Designing a minibinder against a halobacterial acyl-CoA thioesterase

The edge of a beta sheet poses a particular chemical problem. Its exposed backbone amides and carbonyls need hydrogen-bond partners, while the side chains around it mix greasy patches with charges. On this target, an acyl-CoA thioesterase from Halobacteria, a binder has to accommodate both. All the structures and binding effects here come from computation, and none has been measured.

The target sequence is: MSDYSFTHDVEVRYHDLDPMGHVNNAVYASYFEQARIAYFEEVLDVPVDEIESVLANLEIDFRRPVEMDHDVTVALRVPELGETSIPMEYEVRADGAVAATGETVQVAVDGETKSSRPIPDSWREQIRTFEGL

The starting design, a 67-residue minibinder, is: DDDDDDDDDDFDYVRVRVQFNYFDDDDFDYGDELVAEVTAKGMSERERTRAVEELIKALTEKLRARQ

In silico complex, binder last:
């Protein structure tokens, strides 16, 4: 069973909505990104301009619509670590109820060569500590 | 090019899977699922996220047209 220790509040903006007043399905990827950036900054102490990783996989399971008047949070956890890859799991919650679930895989990269690299030791240590790995 | 053992080869694209299991519908055994990939070699994290957003839009429209 998944317990999430990290959550990040996101703002639903008017232009996020489709004509029915629901958050467009594509916008959920942006919500995951916001939570991911917040996780790197708050858990790993890595500023956004120093995050050297790239998205390699994204999965979303849409369960209920999100609307303008919902209080929206994104829960994020790292369930395990690869050599170069960081799988992340997400729950998008609207007024506390699960509206969508998701997964991404980030690959650590060298900013100069653009090749994959081993996850930095400091990231690995801090993720393991925060997530209890 | 002989570095085929690199375990990060799969980041040359972004694999995207979307699935709909709406809570209020009886979606028992409802398996509407679409899978697609975006070629992403050399793309930054931000570029990849933007490309994935466009792909999700396209997949969503494809599903609606099938209804």
């Amino acid at each position: 069973m998944s317990d999430y220790s990290f959550t990040h509040d996101v703002e639903v903006r008017y232009h996020d909505l489709d004509p029915m007043g629901h958050v467009n399905n594509a916008v959920y990827a942006s919500y995951f990104e916001q939570a991911r950036i917040a996780y790197f900054e708050e858990v790993l102490d890595v500023p956004v301009d120093e995050i050297e990783s790239v998205l390699a996989n994204l999965e979303i399971d849409f369960r209920r619509p999100v609307e303008m008047d919902h209080d929206v949070t994104v829960a994020l956890r790292v369930p395990e670590l690869g050599e170069t890859s960081i799988p992340m799991e997400y729950e998008v919650r609207a007024d506390g109820a699960v509206a969508a679930t998701g997964e991404t895989v980030q690959v650590a990269v060298d900013g100069e060569t653009k090749s994959s690299r081993p996850i930095p030791d400091s990231w690995r240590e801090q993720i393991r500590t925060f997530e209890g790995l | 090019d002989d570095d085929d053992d690199d375990d990060d080869d799969d980041f040359d694209y972004v694999r995207v899977r979307v699935q709909f299991n709406y809570f209020d519908d009886d979606d028992f055994d409802y398996g509407d699922e679409l899978v697609a990939e975006v070629t992403a070699k050399g793309m930054s994290e931000r570029e990849r996220t933007r490309a994935v957003e466009e792909l999700i839009k396209a997949l969503t429209e494809k599903l609606r047209a099938r209804q």

In the starting model, the binder's R15, R17, Q19 and N21 pair their backbones with the target's A56, L58, I60 and F62. A binder helix lies alongside, reaching the target's L55, A26 and E33, and an acidic loop approaches the target's T84 and V107. Each trial is compared with the parent sequence, the best design so far.

The binder's N21 hydrogen bonds to the target's D61 and F62, while R48 rests on the target's V54 and L55 and bonds to the L55 backbone. Do N to K at position 21 and R to A at position 48 improve predicted binding? No, they make it far worse, leaving no reliable pose. Alanine cannot match arginine's reach, but either change could be responsible.

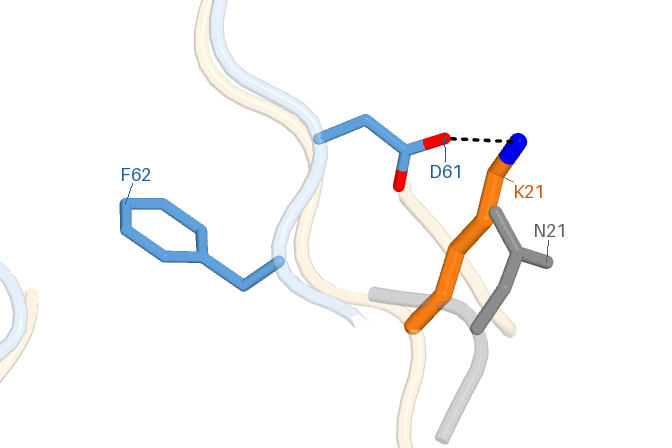
N to K at position 21 beside the target's D61 and F62, with the old side chain gray, the new one orange and target residues blue. In every panel, a dashed line is a polar contact in that particular model; the text goes by what most predictions agree on, which may be fewer bonds.

The binder's V14 sits on the paired strand, against the target's L55, A56 and N57. Is V to G at position 14, with R to K at position 48, likely to hurt the interaction? Yes, severely: the model cannot place the binder with confidence. Glycine may loosen the strand, and lysine may not reproduce arginine's bonding despite sharing its charge.

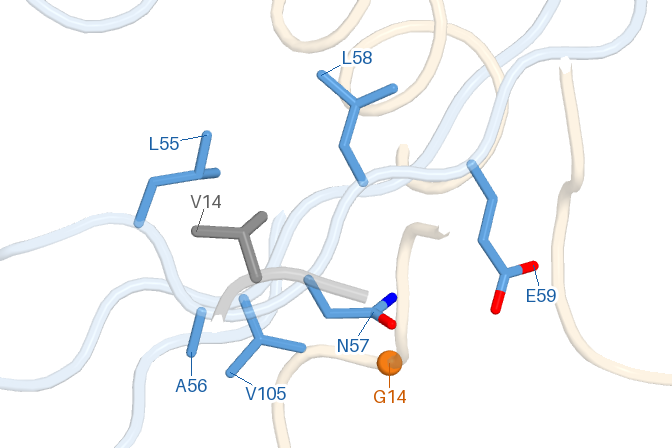
V to G at position 14, laid onto the parent's pose near the target's L55, A56 and N57.

The binder's F11 covers the target's V54, V107, V109 and S116. E45 forms a salt bridge with the target's R36 and hydrogen bonds to L55 and Q106. Are F to Y at position 11 and E to I at position 45 likely to strengthen binding? No, they probably weaken it. Tyrosine adds bonds to the target's K114 and S116 backbone, but isoleucine only grazes the surface. Losing the acid's polar network plausibly outweighs the gain.

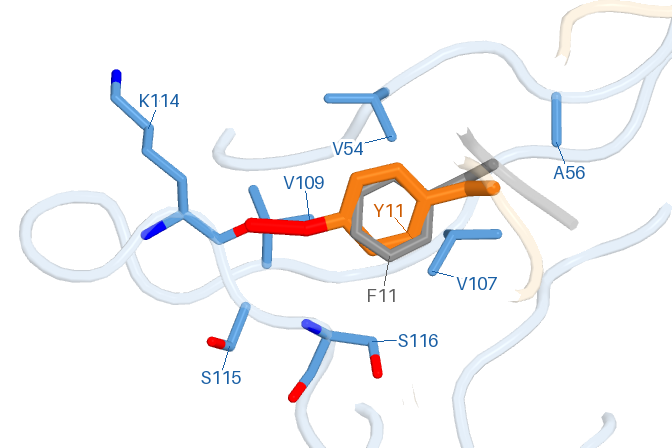
F to Y at position 11 among the target's V54, V107, K114 and S116.

The binder's Y13 brushes the target's A56, and K57 leans on the target's A26. Do Y to F at position 13 and K to L at position 57 improve predicted binding? No, they are roughly neutral. Both new residues make only glancing contact, suggesting that these positions are peripheral.

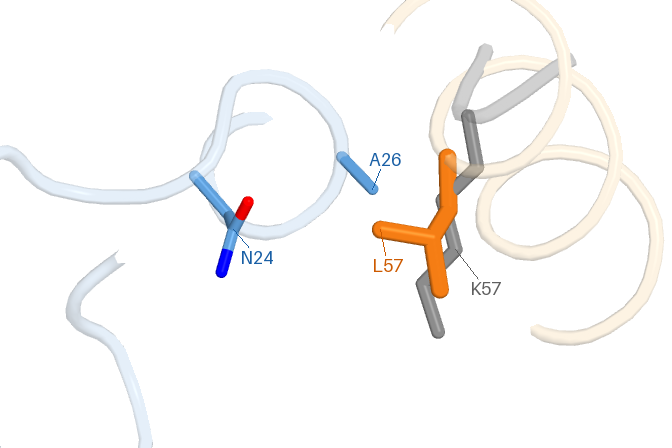
K to L at position 57 near the target's N24 and A26.

The binder's F23 skims the target's R63 and R64, while I56 sits against the target's N25 and A26. Would F to Q at position 23 and I to K at position 56 be expected to hurt? Yes, badly, and no dependable pose emerges. Burying a charge on the helix's contact face could be costly, though position 23 may contribute.

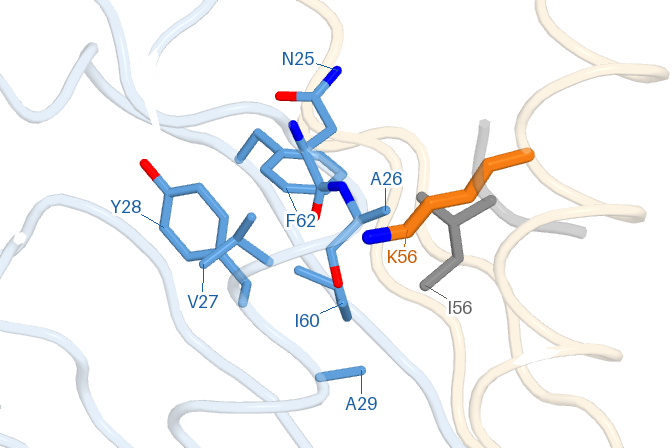
I to K at position 56, laid onto the parent's pose near the target's N25, A26 and F62.

The binder's R15 pairs through its backbone with the target's A56 and L58. Is R to I at position 15, with R to M at the L55-binding position 48, likely to strengthen binding? No, it probably weakens it greatly, with no convincing pose. Isoleucine can still pair as a strand, whereas methionine lacks arginine's hydrogen-bond donors. Suspicion falls on position 48, although it has never changed alone.

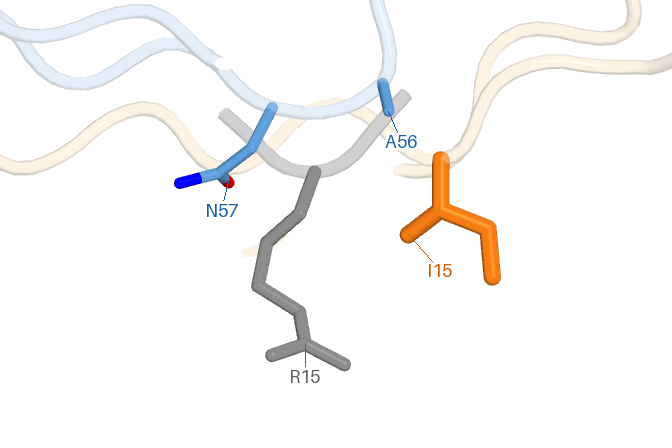
R to I at position 15 beside the target's A56 and N57.

In the binder's loop, D9 has no steady partner, while F11 covers the hydrophobic patch around the target's V107. Do D to P at position 9 and F to P at position 11 improve predicted binding? Yes. P9 settles on the target's A56, V105 and V107, P11 keeps V107, and the binder's D8 gains a bond to the target's S85. The prolines may stiffen the loop while sharing the patch between them. Both enter the parent sequence.

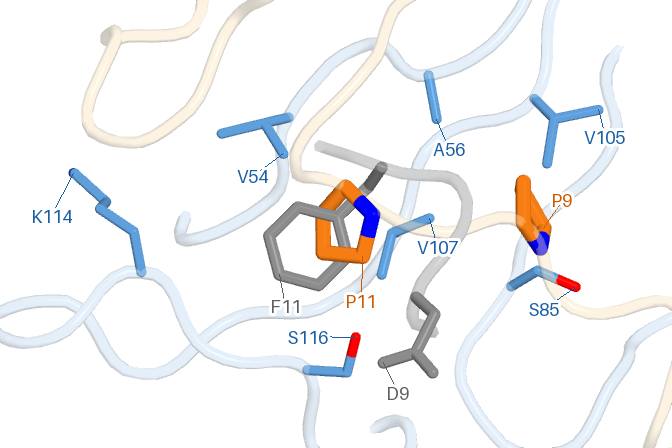
D to P at position 9 and F to P at position 11 near the target's A56, V105 and V107.

The binder's V14 now contacts the target's L55 and A56, and M43 just reaches the target's V54. Are V to T at position 14 and M to Y at position 43 likely to hurt? Yes, considerably. Threonine bonds to the L55 backbone but loses A56, the binder's P11 loses the target's V107, and tyrosine remains marginal. Since threonine is close to valine in shape, position 14 may need a fully nonpolar side chain.

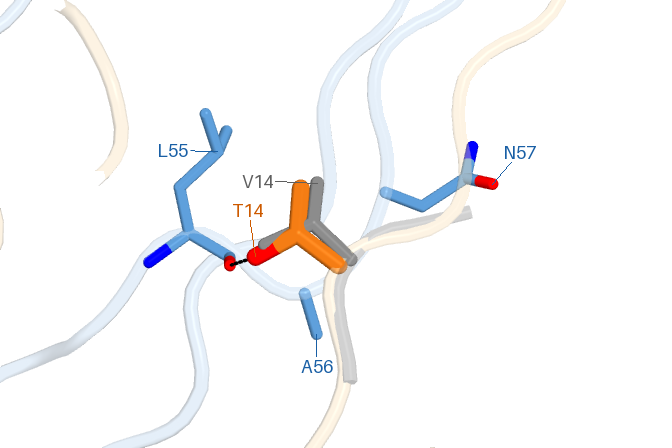
V to T at position 14 against the target's L55, A56 and N57.

The binder's N21 bonds to the target's D61 and F62, while V35, on another strand, has no lasting target contact. Are N to P at position 21 and V to T at position 35 likely to strengthen binding? No, they are probably neutral. Proline gives up both bonds and rests on F62, and threonine stays clear of the target. The bonds at this end of the pairing seem dispensable.

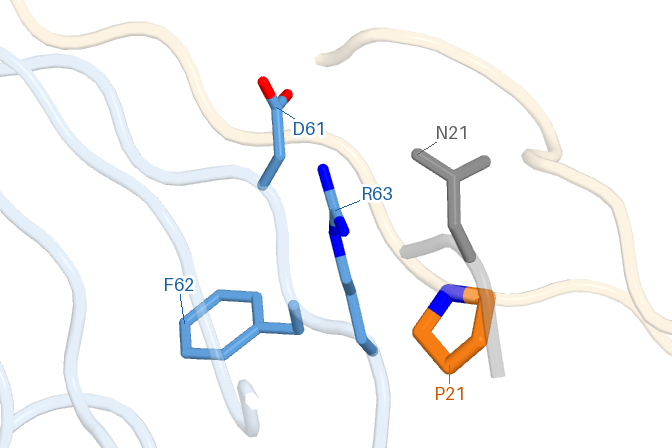
N to P at position 21 near the target's D61, F62 and R63.

The binder's P9 touches the target's A56, V105 and V107, and R50 bonds to the target's S30 and E33. Do P to V at position 9 and R to G at position 50 improve predicted binding? No, it stays about level. Valine retains V105 and V107, while glycine loses arginine's contacts. A small hydrophobic residue apparently suffices at 9, and the salt bridge at 50 may be too exposed to matter much.

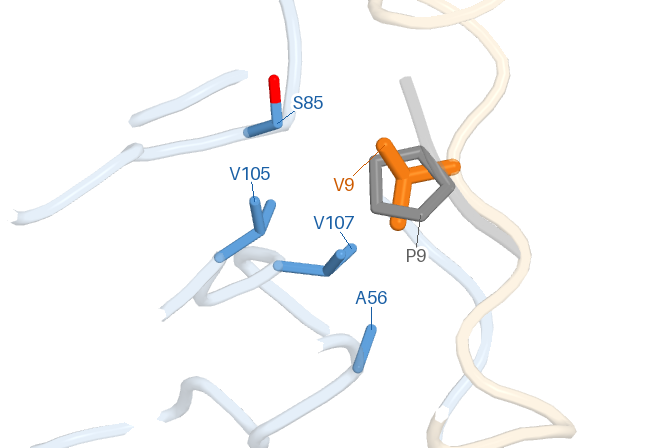
P to V at position 9 over the target's A56, V105 and V107.

The binder's D8 hydrogen bonds to the target's E83, T84 and S85, while E53 bonds to the target's S30 and touches A26. Are D to H at position 8 and E to L at position 53 likely to hurt? No, the interaction probably stays the same. Histidine merely brushes T84, and leucine keeps only A26. Perhaps water satisfies these polar groups about as well as the binder did.

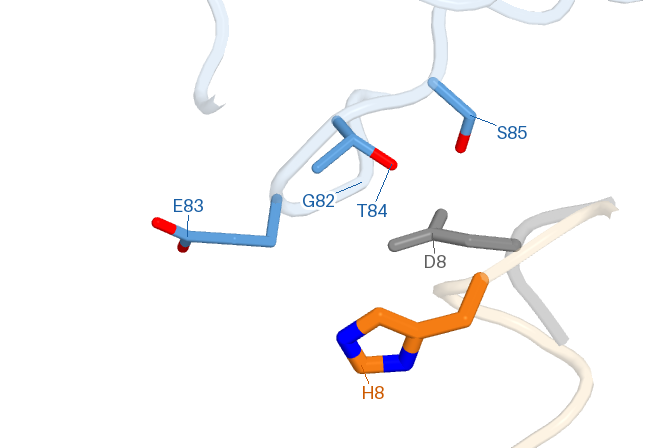
D to H at position 8 beside the target's E83, T84 and S85.

The binder's V14 rests on the target's L55 and A56, and F20 on the target's F62. Are V to G at position 14 and F to M at position 20 likely to strengthen binding? No, they probably weaken it sharply, and no trustworthy pose remains. This fits a need for valine's packing, without revealing what methionine does.

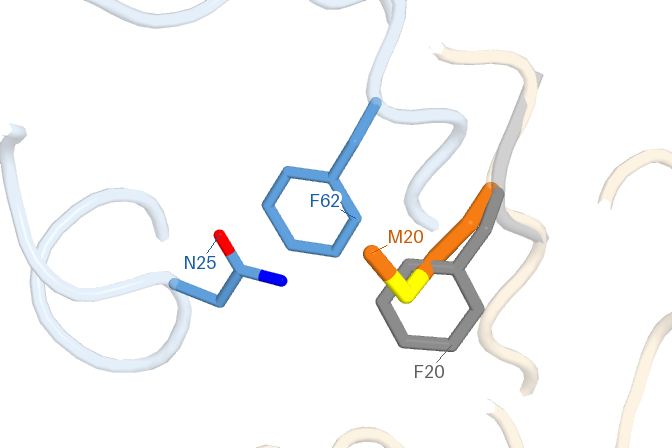
F to M at position 20 near the target's N25 and F62.

The binder's D8 bonds to the target loop around T84, while E45 engages the target's R36, L55 and Q106 but lies near the like-charged E33. Do D to A at position 8 and E to D at position 45 improve predicted binding? Yes. Alanine only skims T84 and S85. Aspartate keeps the salt bridge and both hydrogen bonds, though it remains near E33. The shorter acid may hold this network with less flexibility, but the contacts do not explain the gain. Both changes join the parent sequence.

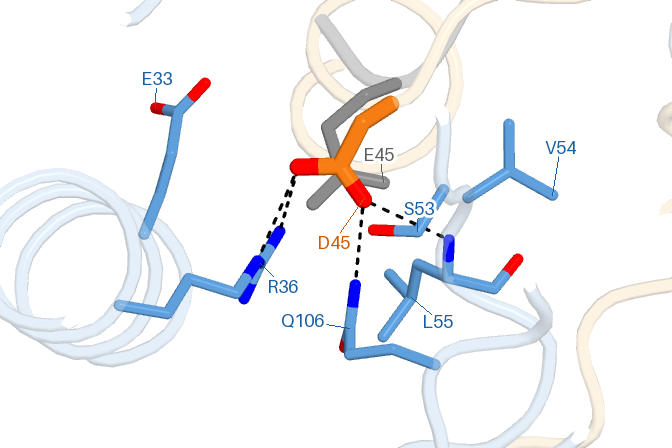
E to D at position 45 among the target's E33, R36, L55 and Q106.

The binder's V14 lies along the target's L55 to N57, and I56 against the target's N25 and A26. Are V to H at position 14 and I to N at position 56 likely to hurt? Yes, greatly, with no credible pose. Both put polar groups at nonpolar contact points, and either could account for the loss.

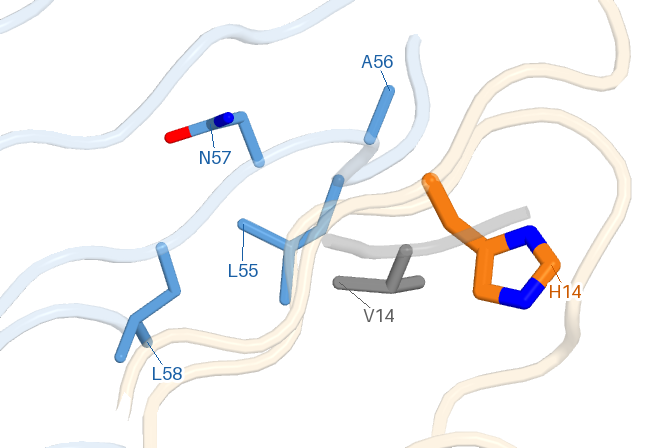
V to H at position 14, laid onto the parent's pose beside the target's L55 to L58.

The binder's D1 makes no steady contact, and F20 lies on the target's F62. Are D to S at position 1 and F to M at position 20 likely to strengthen binding? Yes, likely. Serine stays free and methionine keeps F62, while the binder's V52, I56 and T60 gain contacts with the target's L55, F62 and N25, respectively. Flexible methionine may let the helix settle closer, though serine's share is unknown. Both changes carry forward, which also points to glycine at 14 as the problem when methionine was tried earlier.

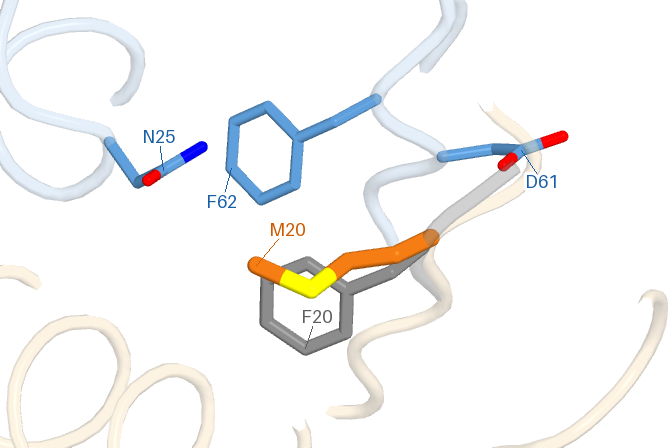
F to M at position 20 beside the target's N25, D61 and F62.

The binder's N21 bonds to the target's D61 and F62, and F23 now pairs with the target's R63 backbone. Do N to K at position 21 and F to Y at position 23 improve predicted binding? No, they make it worse. Lysine keeps the F62 backbone bond but forms no salt bridge with D61, and tyrosine loses R63. Since proline was tolerated at 21, the cause may be lysine's fit or the lost pairing at 23, rather than asparagine's missing bonds.

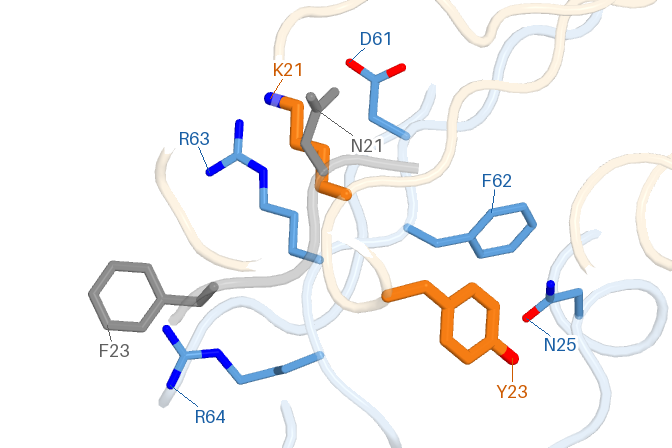
N to K at position 21 and F to Y at position 23 near the target's D61, F62 and R63.

The binder's D6 grazes the target's E83 and T84, and V16 lightly touches the target's L58. Are D to I at position 6 and V to L at position 16 likely to hurt? Yes, they probably do. Isoleucine finds no partner. Leucine packs against L58, but the binder's V52, I56 and T60 lose their recently gained contacts, suggesting that the extra bulk nudges the helix away.

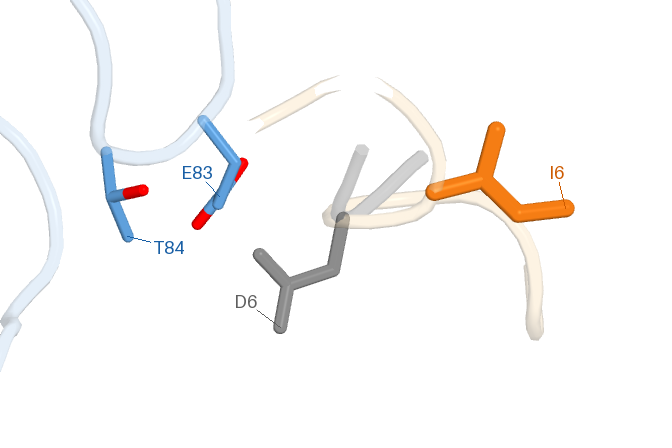
D to I at position 6 near the target's E83 and T84.

The best design overall carries S1, A8, P9, P11, M20 and D45. It has a confidently modelled interface and is predicted to bind far better than the starting design.

Its sequence is: SDDDDDDAPDPDYVRVRVQMNYFDDDDFDYGDELVAEVTAKGMSDRERTRAVEELIKALTEKLRARQ

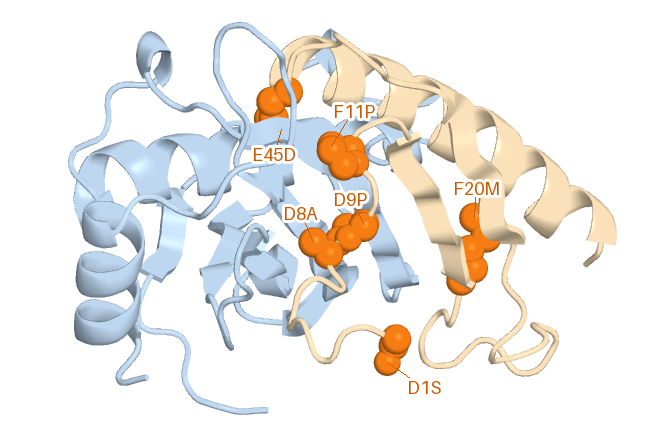
The final complex, with the target pale blue, the binder pale orange and side chains that differ from the start as orange spheres.

The predictions favor a binder whose strand pairs with the target's A56 to F62, through the backbone at positions 15, 17 and 19, with 21 and 23 extending the pairing toward the target's R63. Around that strand they favor modestly sized nonpolar residues: valine at 14 against the target's L55 and A56, methionine at 20 against F62, and prolines at 9 and 11 over the V105 and V107 patch, with valine tolerated at 9.

On the binder's helix, they favor an acid at 45 for the target's R36 and Q106, arginine at 48 for the L55 backbone, and isoleucine at 56 beside N25, A26 and F62. The hydrogen bonds and salt bridges of binder positions 8, 50 and 53 look optional. Changes always came in pairs, so these assignments remain inferences. The predictions argue against glycine or polar residues at 14, polar or charged residues at 56, replacing R48, a hydrophobic residue at 45, lysine at 21, and possibly extra bulk at 16.